# Fitting a nanobody to a helical surface of helicase BlpT

The site on helicase BlpT posed a problem of mixed chemistry. Exposed leucines, an isoleucine and aromatic rings lay among arginines and aspartates, on helices and adjoining loops. A nanobody had to cover the nonpolar groups while compensating any polar groups that it cut off from water.

Target sequence: MEDKELITNATQLLSELNKSFQSCKQGRADDIRLQELQNTTLQELKKAEKLNNSILIDLEKFYQRTSLLIGLGSLKLNDQARTAWRNYDKFHYEHVKHVLTLYGPVFGF

Starting nanobody: QLQLVESGGGLVQAGGSMRLSCAASRNDGNYMWGWHRQAPGKQRELVAKIFATYTEYADSVKGRFTISRDNTKNTVYLQMNSLKVEDTAVYYCAAWDTGTFRTYWGQGTQVTVSS

Modelled complex:
Amino acid sequence: MEDKELITNATQLLSELNKSFQSCKQGRADDIRLQELQNTTLQELKKAEKLNNSILIDLEKFYQRTSLLIGLGSLKLNDQARTAWRNYDKFHYEHVKHVLTLYGPVFGF
Amino acid sequence: QLQLVESGGGLVQAGGSMRLSCAASRNDGNYMWGWHRQAPGKQRELVAKIFATYTEYADSVKGRFTISRDNTKNTVYLQMNSLKVEDTAVYYCAAWDTGTFRTYWGQGTQVTVSS
């Protein structure tokens, strides 16, 4: 998959998550944190011209921080947002985590 | 399928320390690990959680409790220092599967802090 296609796919998946999240967010602290994480990550993807290690690290940080908000927490996602997150999780495993695993000991993931 | 077994609970005096352990039967998934507690007459509340390099704590335990994980023993720990009477509760180990959203719970271990 070309770097441009990966950035486009990541942007599309995270945009769907952000869109579906709007319908279930309640303005609680974790909702605000997730909204900020999404906004920051989408801005970095929109600026990206190349798929480089910096973007992969940003996506991994986004993944871990968002997982921390969703799992074992008070953040509640409706079915649409859960589906959008699972779609991103699959993309992340295949195209971000896999690549970072090749560099794993260097970044401490 | 994933089984969680807590240990290390009991009676402790206020100001004391205690470490809880949670043995997991498998390590074949991508899990977030956590400790929750439920005091009599209260709802179960998150105490601490850990995923990869990130941890979060309830405000009531920050600076006193530490969650950690030993991948070689497939075990999650909760180190509890400076214990207070209000820490008295049943403590539950939890694992959340990132792929399925399923949460697994242990049966709990009682922690009683006496003044």
């Amino acid at each position: 998959m070309e770097d441009k296609e990966l950035i486009t796919n990541a942007t599309q998946l995270l945009s769907e998550l952000n869109k579906s999240f709007q319908s279930c967010k309640q303005g609680r602290a974790d909702d605000i944190r997730l909204q900020e994480l999404q906004n920051t990550t989408l801005q970095e993807l929109k600026k990206a011209e190349k798929l480089n290690n910096s973007i992969l690290i940003d996506l991994e940080k986004f993944y871990q921080r968002t997982s921390l908000l969703i799992g074992l927490g008070s953040l509640k996602l409706n079915d649409q947002a859960r589906t959008a997150w699972r779609n991103y999780d699959k993309f992340h495993y295949e195209h971000v985590k896999h690549v970072l695993t090749l560099y794993g000991p260097v970044f401490g993931f | 399928q994933l089984q969680l077994v807590e240990s290390g609970g009991g009676l402790v005096q206020a100001g004391g320390s205690m470490r809880l352990s949670c043995a997991a039967s498998r390590n074949d998934g991508n899990y977030m690990w956590g400790w929750h507690r439920q005091a009599p007459g209260k709802q179960r509340e998150l105490v601490a959680k850990i995923f990869a390099t990130y941890t979060e704590y309830a405000d009531s335990v920050k600076g006193r409790f530490t969650i950690s994980r030993d991948n070689t023993k497939n075990t999650v720990y909760l180190q509890m220092n400076s214990l207070k009477v209000e820490d008295t509760a049943v403590y539950y180990c939890a694992a959340w599967d990132t792929g399925t959203f399923r949460t697994y719970w242990g049966q709990g271990t009682q922690v009683t802090v006496s003044s």

All structures and binding changes described here were computed, not measured. Residues were numbered sequentially along each chain, not by an antibody convention. Each candidate was compared with the working design, the best sequence up to that point.

## 1. T98W + G99Y

In the binder's CDR3 loop, Thr98 grazed target Tyr63 and Asp89, while Gly99 grazed target Arg86 and Asp89. Placing aromatic rings at both positions was predicted to diminish binding greatly. No reliable pose emerged, possibly because the rings needed more room than was available.

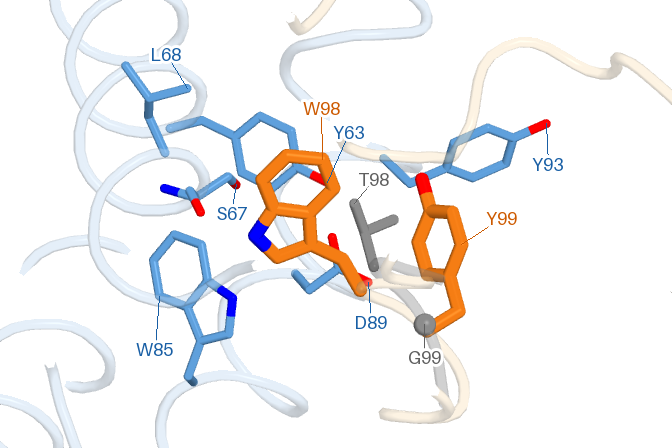
T98W + G99Y overlaid on the earlier pose near target Tyr63, Trp85 and Asp89, with old side chains gray, new ones orange and target residues blue. Dashes in these pictures mark polar contacts in a single prediction; a bond that most other predictions lack is treated as absent in the text.

## 2. G34P + F51L + T98V + G99E

Binder Phe51 rested against target Tyr63, Gln64 and Ser67, whereas the other three edited residues made only glancing contact. The modelled interface deteriorated severely, leaving the binder's placement uncertain. A proline-strained backbone or a glutamate near target Asp89 could have contributed.

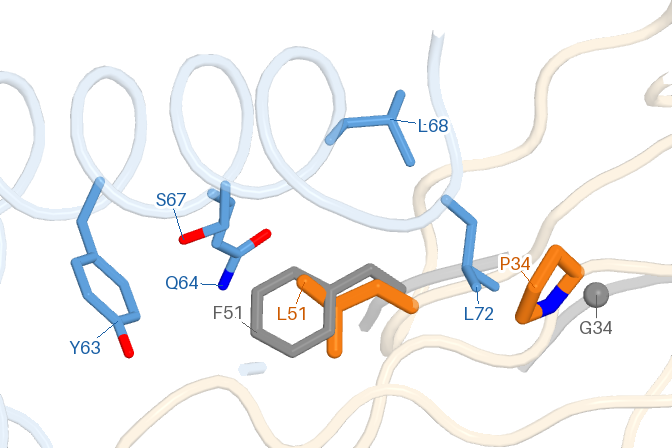
F51L + G34P overlaid on the earlier pose near target Tyr63, Gln64 and Leu72.

## 3. M32Y + W96H

Binder Met32 covered target Ser67, Leu68, Gly71 and Leu72, and binder Trp96 covered target Ile70 through Leu72. Replacing both was expected to hurt badly. The complex could not be modelled confidently, but more polar rings may have suited this greasy patch poorly.

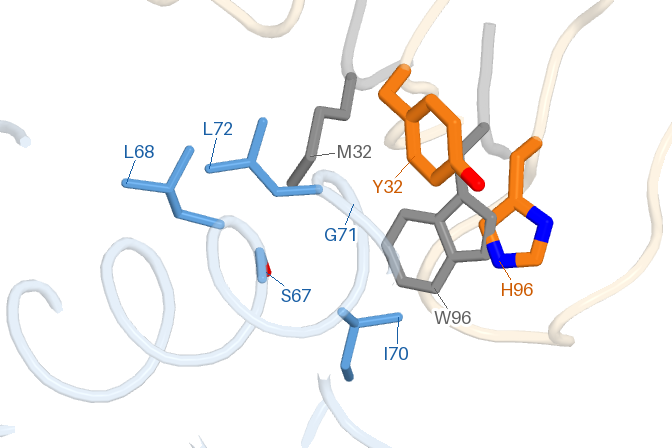
M32Y + W96H beside target Leu68, Ile70, Gly71 and Leu72.

## 4. K49R + F51V + T53V + E56D

In CDR2, Lys49 hydrogen-bonded to the target backbone at Leu68 and Gly71. Binder Phe51 and Glu56 lay against the target helix, and Thr53 brushed target Gln64 and Gly108. Predicted binding fell sharply. Without a dependable pose the cause remained unresolved, although conserving both charges had evidently not sufficed.

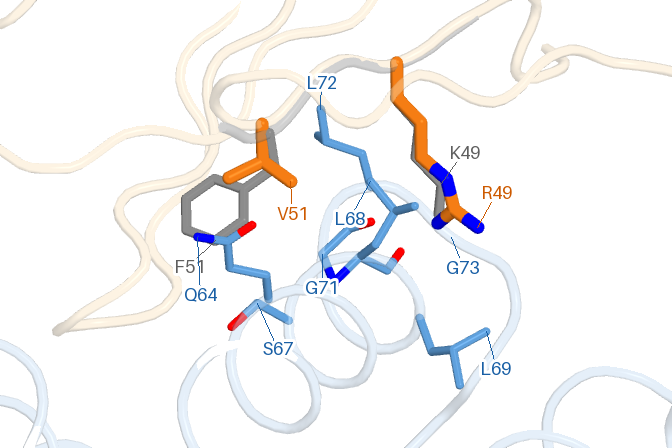
K49R + F51V overlaid on the earlier pose near target Gln64, Leu68 and Gly71.

## 5. Y54L

Binder Tyr54 leaned on target Gln64 and Arg65, hydrogen-bonding to the latter. With leucine, the modelled interface improved, and this candidate became the working design. Leu54 kept both neighbours and also reached target Leu68, suggesting that nonpolar fit outweighed the lost hydrogen bond.

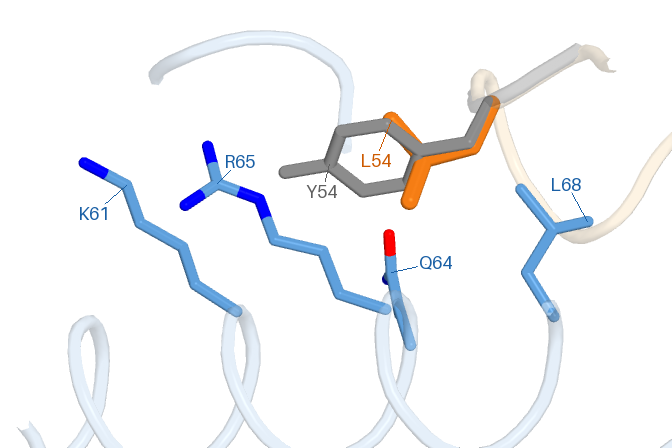
Y54L beside target Gln64, Arg65 and Leu68.

## 6. G34R + L54Q + T98R + F101W

Binder Gly34 and Thr98 scarcely met the target, Leu54 made the contacts just described, and Phe101 nestled among target Ile70, Arg82, Trp85 and Arg86. Together, the edits were expected to hurt severely. No trustworthy pose resulted, and added bulk at three positions was one plausible cause.

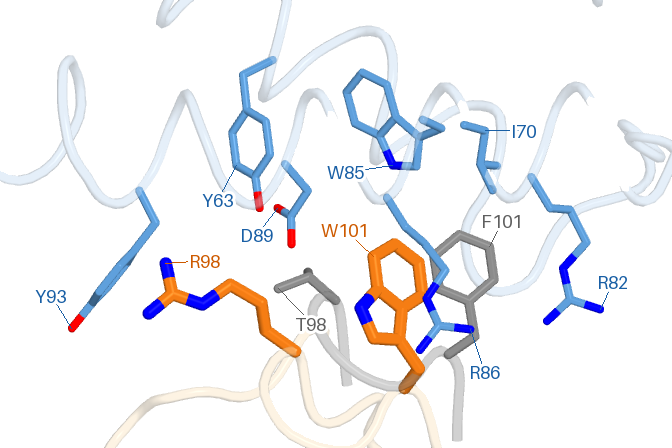
F101W + T98R overlaid on the earlier pose near target Arg82, Trp85 and Asp89.

## 7. M32V + G99R

Binder Met32 sat on the patch around target Leu68 and Leu72, while Gly99 skirted target Arg86 and Asp89. This pair was predicted to boost binding and was carried forward.

Val32 retained methionine's partners, and Arg99 remained marginal. Binder Phe51 gained contact with target Leu68, while binder Lys49 lost its packing against target Leu72. Compact, less flexible valine may have fitted more economically, but neither edit was tested alone.

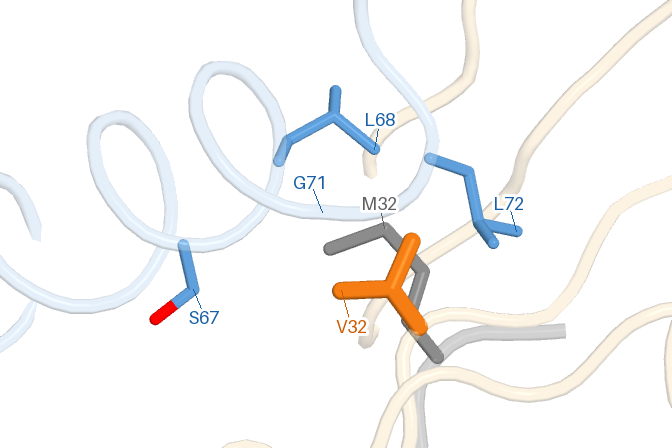
M32V beside target Ser67, Leu68, Gly71 and Leu72.

## 8. R99M + T100H

Binder Arg99 and Thr100 both brushed target Arg86, the former also grazing target Asp89. Predicted binding was essentially unchanged, so the working design stood. Met99 remained peripheral and His100 made no lasting contact, consistent with a minor role for these side chains.

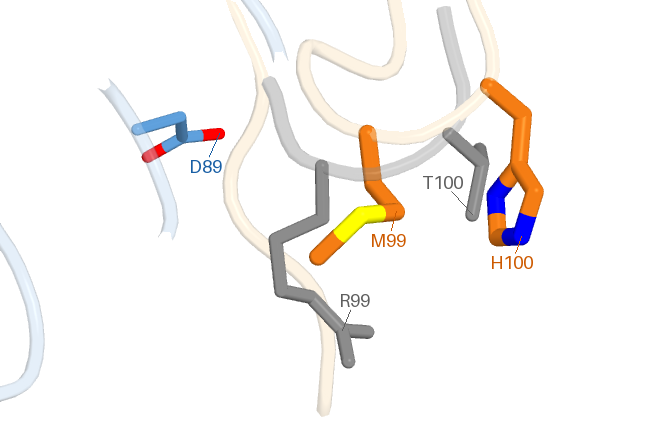
R99M + T100H near target Asp89.

## 9. G34E + T98S

Binder Gly34 lay just within reach of target Leu72, and Thr98 now hydrogen-bonded to target Tyr63. After these edits, the modelled interface deteriorated drastically and no convincing pose was found. Because serine preserved a hydroxyl, suspicion fell on glutamate's bulk and charge near a leucine, though its effect was not isolated.

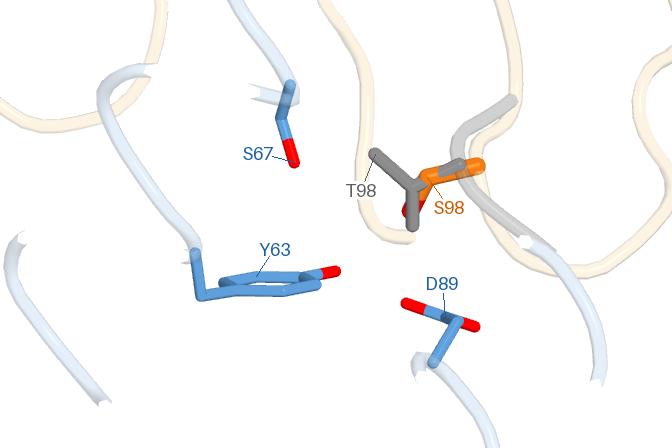
T98S overlaid on the earlier pose near target Tyr63, Ser67 and Asp89.

## 10. N30R + W33M + R99G + F101Q

In CDR1, Asn30 hydrogen-bonded to target Tyr63. Binder Trp33 and Arg99 hardly met the target, while Phe101 still lay among target Ile70, Arg82, Trp85 and Arg86. The combination was expected to help, and all four edits entered the working design.

Arg30 formed a salt bridge with target Asp89 and rested on target Tyr93. Gln101 hydrogen-bonded to the backbone of target Arg82, and binder Thr98 gained a hydrogen bond to Asp89. Met33 and Gly99 stayed marginal. The new polar pairings probably repaid the lost aromatic packing, although no single edit could be credited.

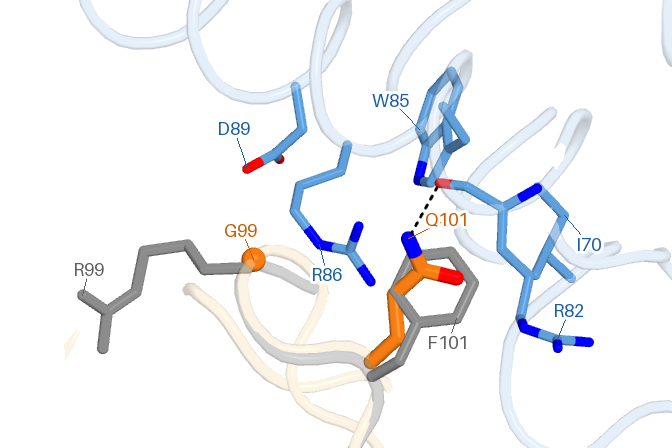
F101Q + R99G beside target Arg82, Trp85, Arg86 and Asp89.

## 11. A52G + E56S + W96F + T98F

Binder Ala52 touched target Gln64, and Glu56 now formed a salt bridge with target Arg33. In CDR3, Trp96 covered target Ile70 through Leu72, and Thr98 hydrogen-bonded to target Tyr63 and Asp89. These replacements were predicted to diminish binding.

Phe98 packed against target Ser67, Ile70, Gly71 and Trp85, and binder Thr53 gained hydrogen bonds to target Gln64. However, Gly52 and Ser56 made little contact, and Phe96 missed target Ile70. The gains apparently could not offset these losses and the missing threonine hydrogen bonds.

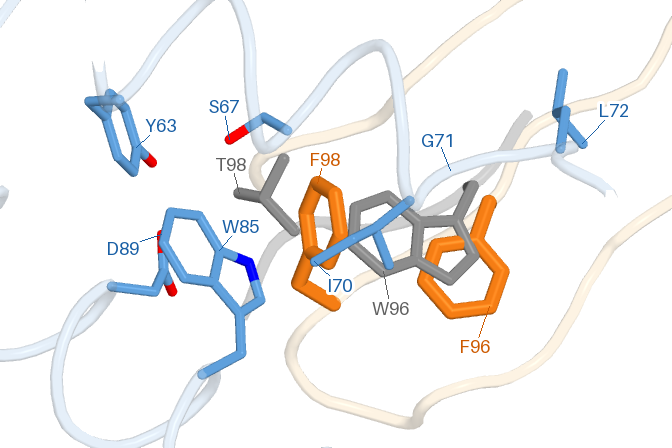
T98F + W96F beside target Tyr63, Ile70, Gly71 and Trp85.

## 12. K49I + E56Q

Binder Lys49 donated hydrogen bonds to the backbone of target Leu68 and Gly71, while Glu56 paired with target Arg33 near the like-charged target Asp30. Neutralizing both binder residues was expected to hurt greatly.

Ile49 still touched target Leu68 and Leu72, and Gln56 met Leu68, but the polar links vanished. Binder Arg30 also lost both its partners, suggesting that the edited pair had helped to position the wider interface.

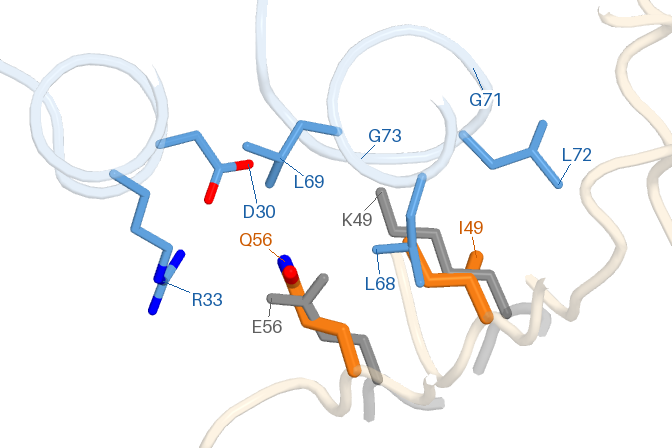
K49I + E56Q beside target Asp30, Arg33, Leu68 and Gly71.

## 13. T53D + W96F

Binder Thr53 hydrogen-bonded to the backbone of target Gly108, and Trp96 lay over target Ile70, Gly71 and Leu72. The modelled interface held roughly level, and neither edit was kept. Asp53 had no stable partner, while Phe96 preserved tryptophan's contacts. A smaller ring therefore seemed adequate, and the hydrogen bond dispensable.

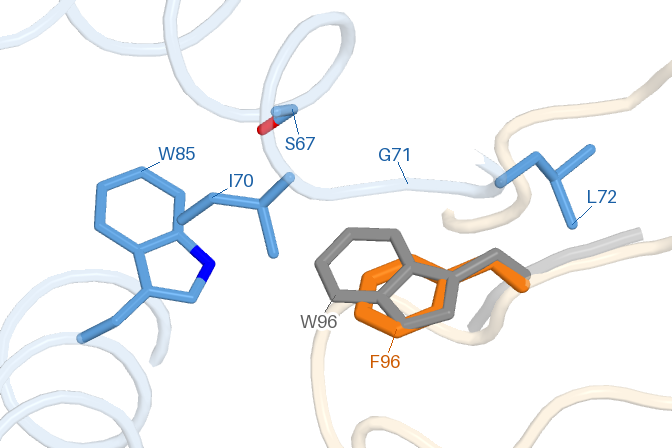
W96F beside target Ile70, Gly71 and Leu72.

## 14. K49V + E56Y

This candidate replaced binder Lys49, bonded to the target backbone, and Glu56, paired with target Arg33. It was predicted to diminish binding steeply.

Tyr56 hydrogen-bonded to target Asp30 and Arg33, and Val49 touched target Leu68 and Leu72. Yet the backbone bonds disappeared, as did binder Arg30's contacts. New bonds at position 56 apparently could not compensate.

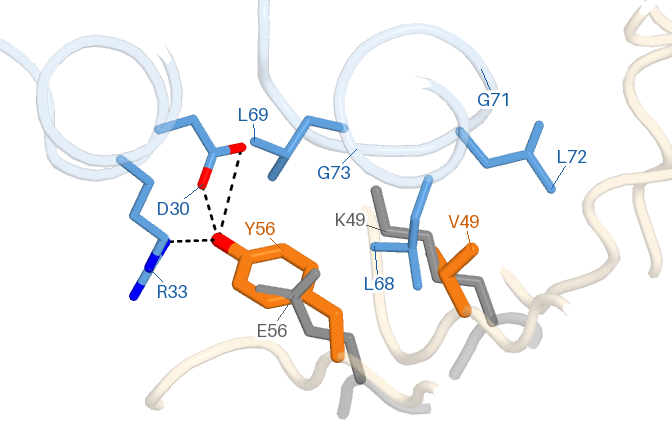
K49V + E56Y beside target Asp30, Arg33, Leu68 and Leu72.

## 15. R30W + K49N

Binder Arg30 engaged target Asp89 and Tyr93, while Lys49 reached the backbone where the target helix ended. Exchanging both was expected to hurt.

Trp30 settled against target Tyr63, Gln64 and Lys97, Asn49 retained only target Leu72, and binder Thr98 lost its bond to Asp89. Although polar, asparagine was probably too short to replace lysine, and the lost salt bridge may have added to the cost.

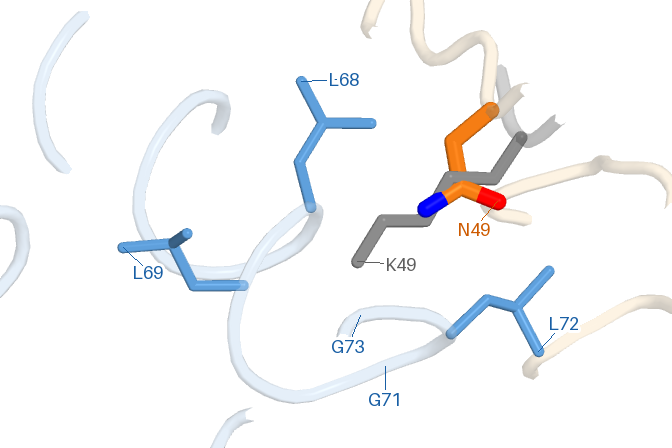
K49N beside target Leu68, Gly71 and Leu72.

## 16. Q101R

Binder Gln101 hydrogen-bonded to the backbone of target Arg82. With this single edit, the modelled interface deteriorated.

Arg101 instead lay against target Arg86 and formed a salt bridge with target Asp89. Meanwhile, binder Arg30, Val32 and Thr98 lost their respective links to target Tyr93, Ser67 and Tyr63. A second arginine at Asp89 may have disturbed an already satisfied network.

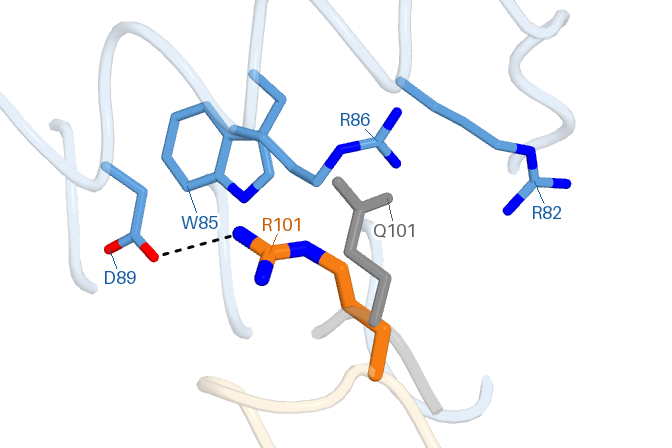
Q101R beside target Arg82, Arg86 and Asp89.

## What the predictions favored

Candidate 10 was the best overall and was predicted to bind far better than the start. It carried N30R + M32V + W33M + Y54L + F101Q, position 99 having returned to glycine.

Final nanobody: QLQLVESGGGLVQAGGSMRLSCAASRNDGRYVMGWHRQAPGKQRELVAKIFATLTEYADSVKGRFTISRDNTKNTVYLQMNSLKVEDTAVYYCAAWDTGTQRTYWGQGTQVTVSS

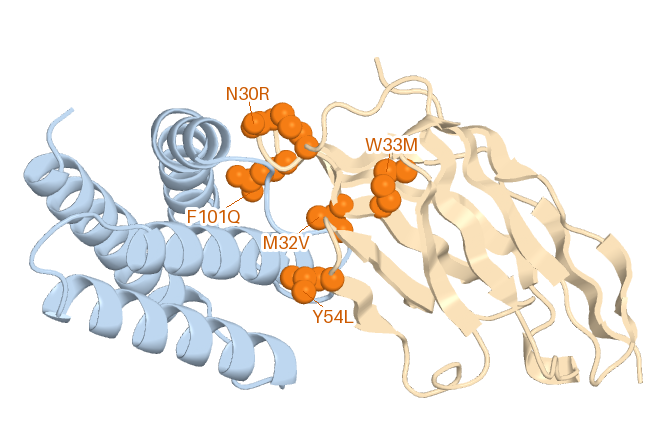
The whole final complex, with the target pale blue, the binder pale orange and side chains that differ from the start as orange spheres.

The predictions favored nonpolar cover for the target stretch from Tyr63 to Leu72. The binder supplied it with compact Val32, Phe51, Leu54 and a hydrophobic ring at position 96, supported by His36, Ala52 and Ala94.

Around this centre, the preferred binder residues had specific polar partners. Lys49 reached the target backbone at a helix end, where free carbonyls typically welcome a positive donor, and every candidate replacing it fared worse, though always alongside other edits. Arg30 and Thr98 shared target Asp89, Glu56 paired with target Arg33, and neutral Gln101 bonded to the backbone of target Arg82.

Binder positions 53, 99 and 100 appeared more tolerant. The predictions argued against arginine at position 101 and, less directly because the edits came in groups, against replacing Gly34, adding bulk at position 98 or trading Lys49's hydrogen bonds for packing alone.